Client: The target is a bacterial acylphosphatase, with this sequence: MQVRAQIHGRVQGVFFRAWTQETAQRLGLKGWVRNCQDGSVELLAQGSKEVLEEFLQHCRQGPPAAQVSGVETEWVETGVDYVNFSVRY

The starting nanobody is: EVQLVESGGGLVQPGGSLRLSCAASGFTEGLSFMAWYRQAPGKGRELVAGISRSGDTEYADSVKGRFTISRDNAKNTLYLQMNSLRPEDTAVYYCAAIEFRRTGKLRIYSYWGQGTLVTVSS

Structure prediction before any mutation:
């Protein structure tokens, strides 16, 4: 399974990308996370649906200084298989 | 229970220096991220600097080149060297830490210290 998420709120400049990478790595998920120019954070994660749902629950909280106002998700079928979880710039 | 105890705050003149320390205790697993936040009167709490367990750092633009974050993983102590202090740096400075723990589901704990006041005034 694969999910794409757009995370809105005060989510840039608060360690969100690094926090996301470590959270995903600890859950065994693959994919990536990046900052978007509109101030949101976008990620793509691959794993089992149950683990992806656990991951998204954590993303709704985020790191300490983050203020997540919304998380938009799109569940997609996998295409490219990722081998790690990386921060994209 | 994790406790974070800040020290090193005080009154300093503009252009001066202070070194903040945050001693961490009570954790059962290693702390992952540690960070300094600050809150000026009438403002929200903002990230000043953060450091990962591996030593990767991030700084707010307003402090780059003036502040240096470091951590001693053996002593579980976080430091903030503050140089070229300005009146705008006046705030309560808080130590924060994150502990990742997996005993089934992943649990992410956030911890805050009580804060140490830094006042930059002539």
């Amino acid at each position: 399974m694969q999910v794409r998420a757009q995370i809105h709120g005060r989510v840039q400049g608060v360690f969100f990308r690094a926090w996301t990478q470590e959270t995903a790595q600890r859950l065994g998920l693959k994919g990536w996370v990046r900052n978007c120019q509109d101030g949101s954070v976008e990620l793509l994660a691959q794993g089992s649906k149950e683990v992806l749902e656990e991951f998204l629950q954590h993303c709704r909280q985020g790191p300490p200084a983050a203020q997540v106002s919304g998380v938009e998700t799109e569940w997609v079928e996998t295409g490219v298989d990722y081998v790690n979880f990386s921060v994209r710039y | 229970e994790v406790q974070l105890v800040e020290s090193g705050g005080g009154l300093v003149q503009p252009g001066g220096s202070l070194r903040l320390s945050c001693a961490a205790s009570g954790f059962t697993e290693g702390l992952s991220f540690m960070a300094w936040y600050r809150q000026a009167p009438g403002k929200g709490r903002e990230l000043v600097a953060g450091i990962s367990r591996s030593g990767d750092t991030e700084y707010a633009d307003s402090v780059k080149g003036r502040f240096t974050i470091s951590r001693d993983n053996a002593k579980n102590t976080l430091y903030l060297q503050m140089n070229s202090l300005r009146p705008e740096d006046t705030a309560v400075y808080y130590c924060a830490a994150i502990e990742f723990r997996r005993t089934g589901k992943l649990r992410i704990y956030s911890y805050w210290g009580q804060g140490t006041l830094v006042t930059v005034s002539s």

Consultant: Every structure and binding outcome here comes from prediction, not measurement.

Client: With each chain numbered sequentially, what do F100I and L106A do in the binder's CDR3?

Consultant: F100 lies against the target's helical residues E22, T23 and R26. L106 touches target T23, R26 and L27, and its backbone hydrogen-bonds to E54 and H58. This variant is expected to be a much weaker binder than the start, which remains the parent sequence. No reliable bound structure emerges. Smaller side chains probably leave the helix poorly covered, though the two effects can't be separated.

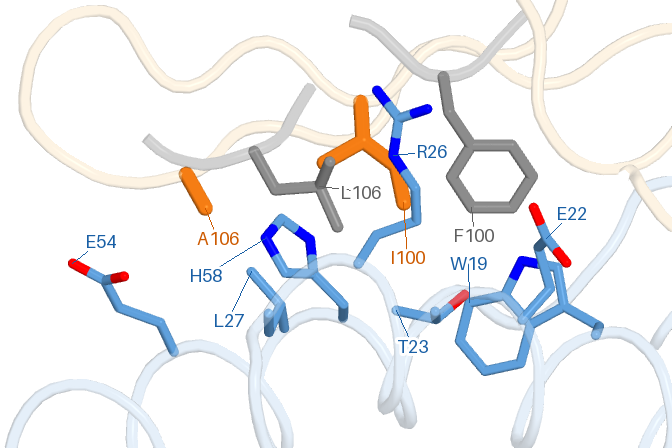
Binder mutations F100I and L106A, with old side chains gray and new ones orange, beside target residues including E22, T23, R26 and L27 in blue. Throughout, dashed lines are the polar contacts of just the one model drawn; the text goes by what most predictions agree on, which may be fewer bonds.

Client: What about L106K with I108K?

Consultant: L106 covers target T23, R26 and L27, while I108 rests on neighboring W19, T23 and H58. A far weaker binder is expected, and its placement is uncertain. Both lysines would put charge where hydrophobic side chains sit against the target, likely at a high cost in lost hydration.

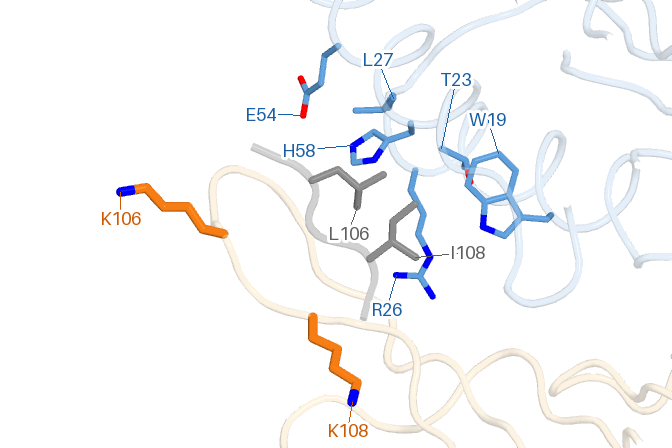
L106K and I108K, superimposed on the parent's pose, near target W19, T23, L27 and H58.

Client: And F100G with R102I?

Consultant: F100 spans target E22, T23 and R26, and binder R102 hydrogen-bonds to the backbone of that same R26. The pair is expected to make a much weaker binder, with no dependable pose to inspect. Glycine removes the ring and isoleucine's side chain can't hydrogen-bond, so either loss could contribute.

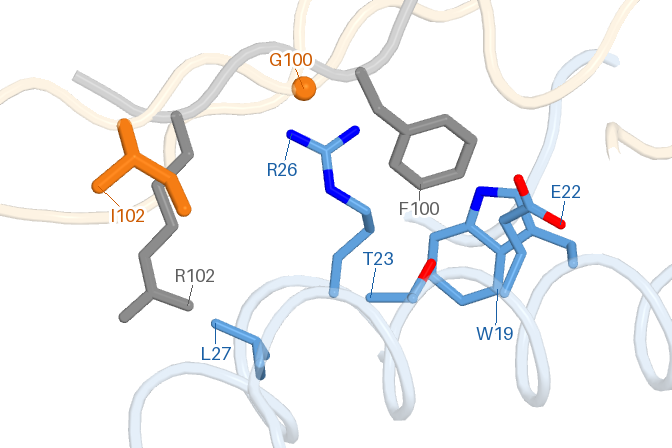
F100G and R102I beside target E22, T23, R26 and L27.

Client: How does L31I with S110Y fare?

Consultant: L31, in CDR1, has no consistent target contact, and S110, in CDR3, only grazes target P64. This variant is expected to be a stronger binder and becomes the parent sequence. Y110 hydrogen-bonds to target W19 and the G62 backbone and lies against P63 and P64. Binder S32 and R102 gain contacts with target R26 and L27 respectively, while binder I98 loses P64. Aromatic rings pair well with prolines, and I31 still makes no steady contact, so tyrosine is a plausible explanation, but neither mutation is tested alone.

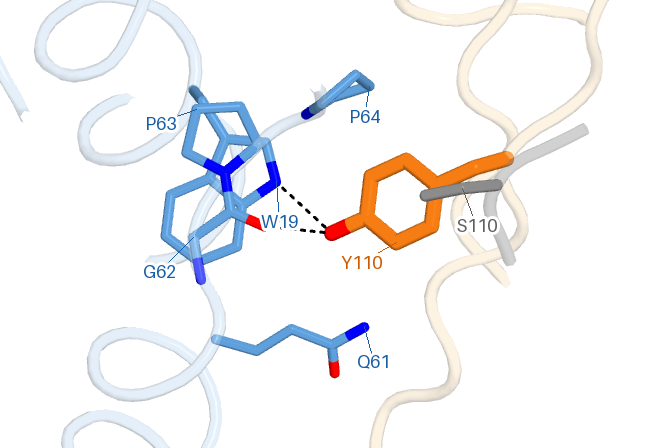
S110Y with target W19 and the stretch from Q61 to P64.

Client: What happens with F100K and Y110K?

Consultant: F100 covers the target helix around T23, and Y110 links target W19 to the proline loop. The expectation is a far weaker binder, without a trustworthy pose. Flexible, charged lysines probably can't replace the two flat rings, and K100 might also repel target R26.

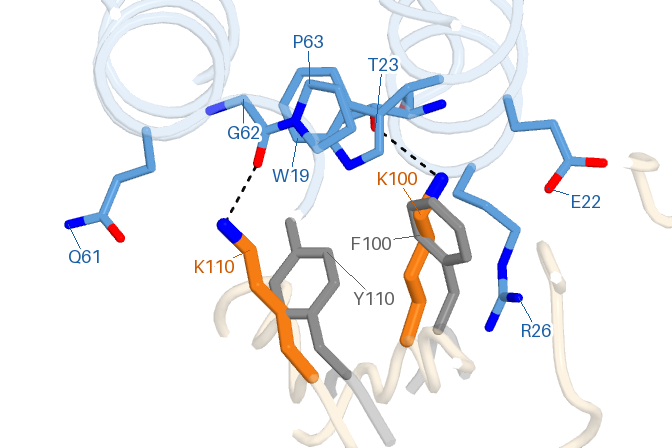
F100K and Y110K near target W19, E22, T23, R26 and P63.

Client: And E29V alone?

Consultant: E29, in CDR1, makes no lasting contact with the target. The variant is expected to be a stronger binder, so V29 joins the parent sequence. Valine makes no lasting contact either, but binder A35 now touches target F15, and binder R53 packs against target E22 and forms a salt bridge with it. Binder S32 loses its bond to R26. The benefit seems indirect, perhaps through a shift in how CDR1 sits.

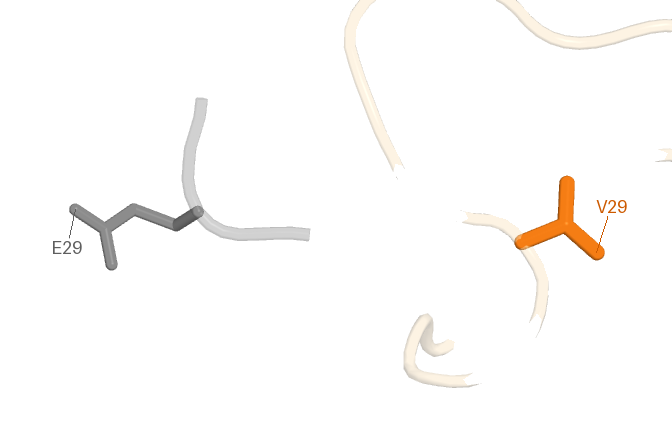
E29V, with the old binder superimposed on the new pose and no target residue close enough to draw.

Client: What do G50Q and R53I do in CDR2?

Consultant: G50 just brushes target F15. R53 has its salt bridge to target E22, though it also lies near the like-charged R26. A weaker binder is expected. Q50 reaches F15, but I53 has no steady contact, and binder F33 and A35 lose target W19 and F15 respectively. The missing salt bridge or crowding at position 50 could be responsible.

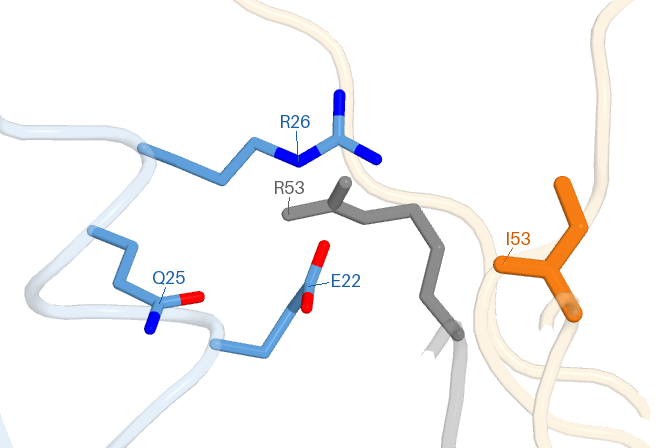
R53I near target E22, Q25 and R26.

Client: How about F33V?

Consultant: F33, in CDR1, contacts target F15, A18, W19 and E22. With valine, the nanobody is expected to be a weaker binder. V33 keeps only F15, and binder A35 loses its own contact with that ring. Valine is probably too short to span this patch.

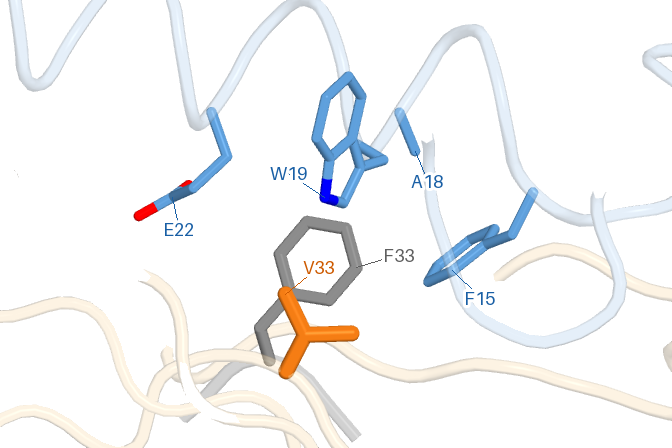
F33V facing target F15, A18, W19 and E22.

Client: What if E58Y is combined with K105R?

Consultant: E58, in CDR2, rests on target F15 and hydrogen-bonds to its backbone, while K105, in CDR3, touches target E54. This combination is expected to be a weaker binder. Y58 contacts F15 and A18 without the hydrogen bond, and R105 still touches E54. The lost bond is a reasonable suspect, although this pair alone can't establish that.

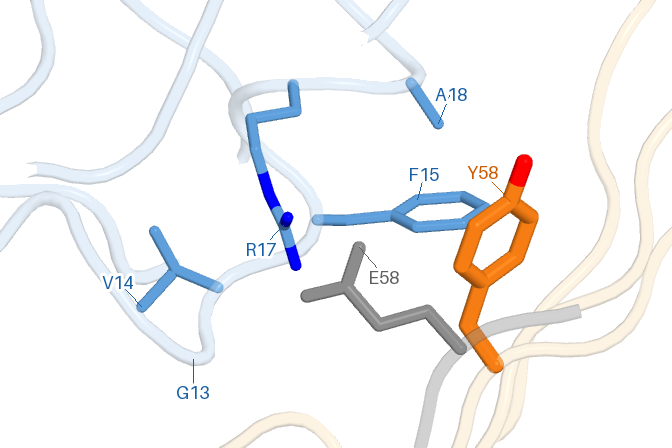
E58Y beside target V14, F15, R17 and A18.

Client: And E58V by itself?

Consultant: It replaces the same glutamate, which both touches target F15 and bonds to its backbone. Here too a weaker binder is expected. Valine keeps the packing but can't form the bond, and binder A35, R53 and F100 each lose a contact while S32 gains some. Hydrophobic contact alone seems not to replace what glutamate offers this target loop.

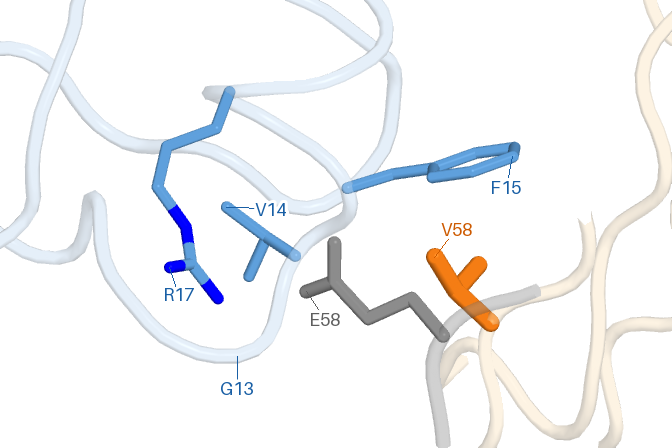
E58V beside target G13, V14, F15 and R17.

Client: What comes of R53I with L106N?

Consultant: R53 pairs with target E22, and L106 sits against target T23, R26 and L27. The result is expected to be a much weaker binder, with no convincing bound arrangement. The other variant containing R53I suffers less, which suggests that polar asparagine is a poor fit at 106, though the comparison isn't a clean one.

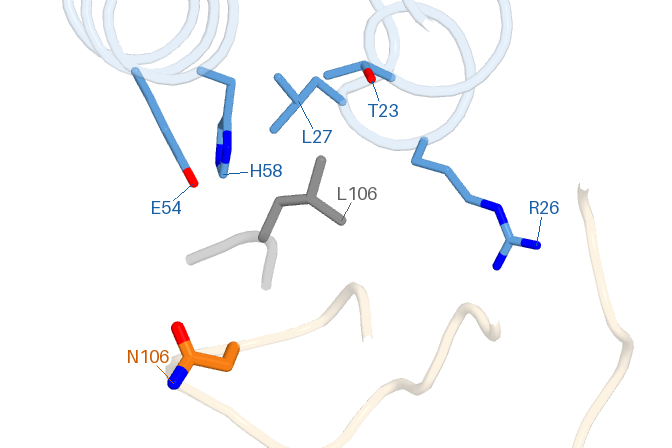
L106N, superimposed on the parent's pose, near target T23, R26, L27, E54 and H58.

Client: How do E58P and R102N compare with the parent sequence?

Consultant: E58 and R102 bond to the target backbone at F15 and R26 respectively, and R102 also touches L27. A far weaker binder is expected. P58 retains only packing against F15, while N102 keeps the R26 bond but loses L27. Those changes hardly explain so large a drop; proline may also strain the binder's backbone.

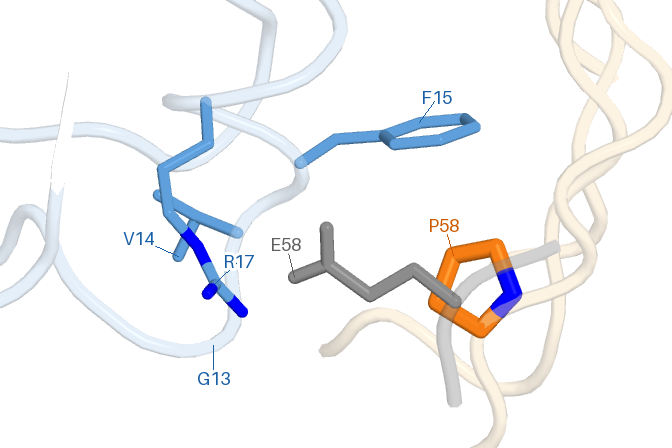
E58P near target G13, V14, F15 and R17.

Client: What about F33L with E99I?

Consultant: F33 touches target F15, A18, W19 and E22, whereas E99, in CDR3, has no regular target partner. This variant is expected to be a stronger binder, and both mutations enter the parent sequence. L33 keeps F15, W19 and E22, and I99 has no regular partner either. Elsewhere, binder I98 meets target W19, binder R53 bonds to Q25, and the binder's I31 backbone bonds to R26. Leucine may offer the reach valine lacks while letting its neighbors settle closer, but I99 could also help by shaping CDR3.

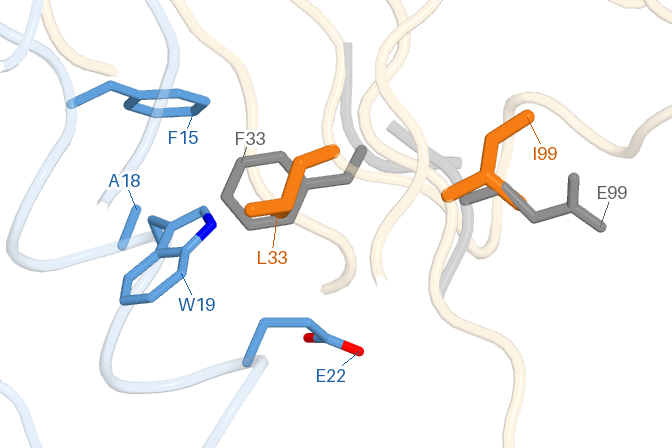
F33L and E99I with target F15, A18, W19 and E22.

Client: And G50F with R53D?

Consultant: G50 scarcely meets target F15, while R53 now engages both E22 and Q25 on the target helix. The expected outcome is a much weaker binder. D53 puts a negative charge near E22. F50 contacts target F15 and A18, but binder L33 loses F15 and W19. Repulsion and displacement by the new ring may both contribute, despite a new salt bridge from binder E58 to target R17.

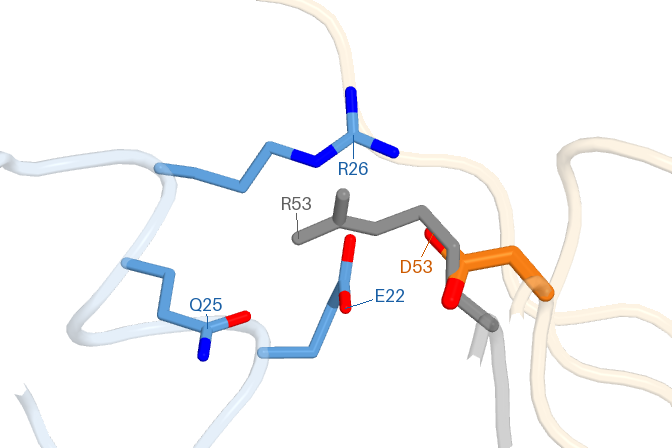
R53D beside target E22, Q25 and R26.

Client: What does K105R do alone?

Consultant: K105 leans on target E54. The variant is expected to bind about as well as the parent sequence, which keeps its lysine. Arginine makes the same contact, so either long, positive side chain seems acceptable. That points to E58Y as the likelier liability in the earlier pair.

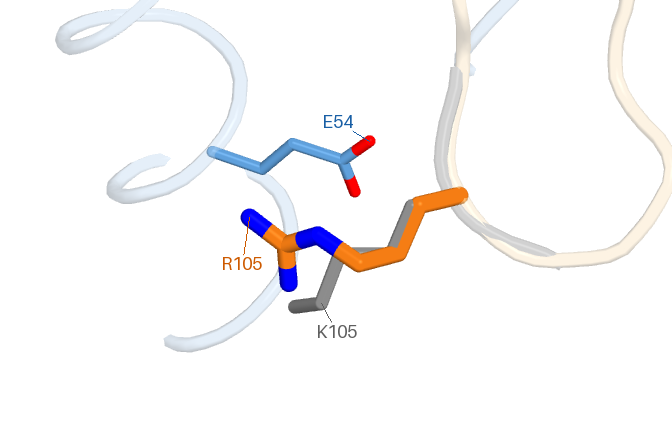
K105R next to target E54.

Client: How does Y110W turn out?

Consultant: Y110 hydrogen-bonds to target W19 and the G62 backbone and rests on P64. Tryptophan is expected to give a weaker binder. It contacts target Q61, P63 and P64 but makes neither bond, and binder L33 loses F15. The site appears to reward tyrosine's hydroxyl as well as its ring.

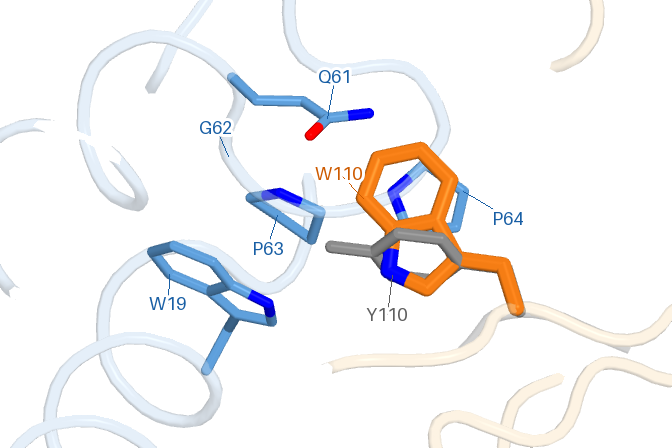
Y110W with target W19, Q61, G62, P63 and P64.

Client: And I108Y?

Consultant: I108 sits among target W19, T23 and H58. This single mutation is expected to produce a far weaker binder. Y108 keeps W19 and H58 but loses T23, and binder Y110 loses its bond to W19. The ring is probably too bulky for the space and disturbs its neighbor.

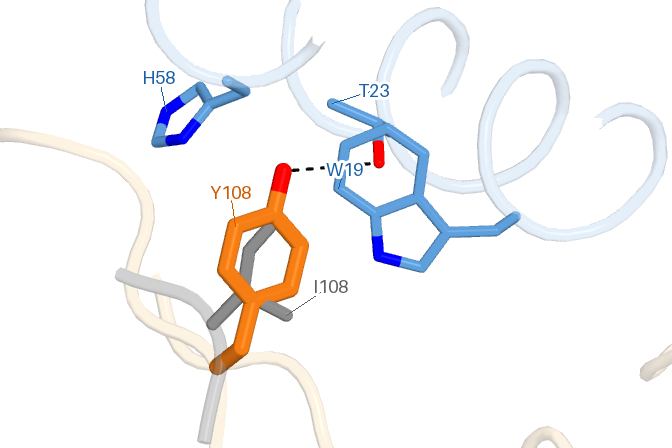
I108Y among target W19, T23 and H58.

Client: What about I108T?

Consultant: The same isoleucine, touching target W19, T23 and H58, becomes threonine. A weaker binder is expected, though the drop is smaller than with tyrosine. T108 only skims W19 and H58, and binder I31 and L33 each lose a contact. Threonine is branched like isoleucine but smaller and more polar, so it likely underfills the site.

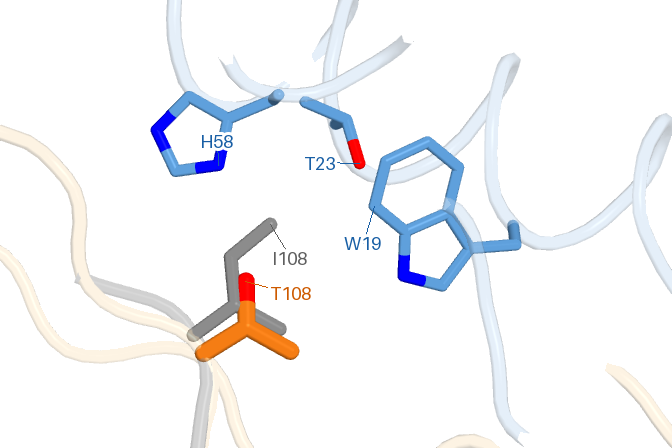
I108T among target W19, T23 and H58.

Client: Which design comes out best overall?

Consultant: The one carrying E29V, L31I, F33L, E99I and S110Y. It is expected to be a much stronger binder than the start, and its interface is predicted with confidence.

Its sequence is: EVQLVESGGGLVQPGGSLRLSCAASGFTVGISLMAWYRQAPGKGRELVAGISRSGDTEYADSVKGRFTISRDNAKNTLYLQMNSLRPEDTAVYYCAAIIFRRTGKLRIYYYWGQGTLVTVSS

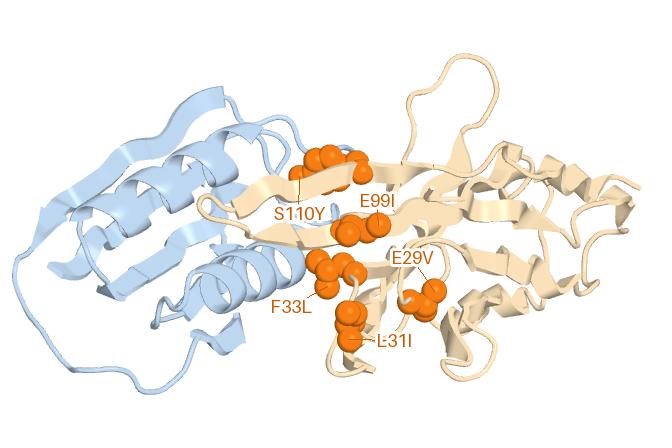
The whole final complex, with the target pale blue, the binder pale orange and side chains that differ from the start as orange spheres.

Client: So what does this target want from a binder?

Consultant: The predictions favor hydrophobic CDR3 side chains across the target's helices: F100 against E22, T23 and R26, L106 against T23, R26 and L27, and I108 among W19, T23 and H58. The evidence is most direct at 108, since 100 and 106 change only in paired mutations. At binder position 110 they favor tyrosine, which combines proline packing with two hydrogen bonds.

Around that core, they favor binder L33 across target F15 and W19, a positive R53 opposite target E22, and E58 beside target F15, although its backbone hydrogen bond isn't evident in the final model. Binder R102 holds the target's R26 backbone, and framework residues Y37, L47 and W112 cover the target loops around F15 and P64. Position 105 accepts lysine or arginine, and V29 suggests that residues outside the interface matter too.

The predictions disfavor lysines in the CDR3 core, a bulky ring or small polar residue at 108, valine at 33, tryptophan at 110 and replacing E58. They also go against enlarging G50 while removing R53, especially when a ring at 50 comes with a negative charge facing target E22.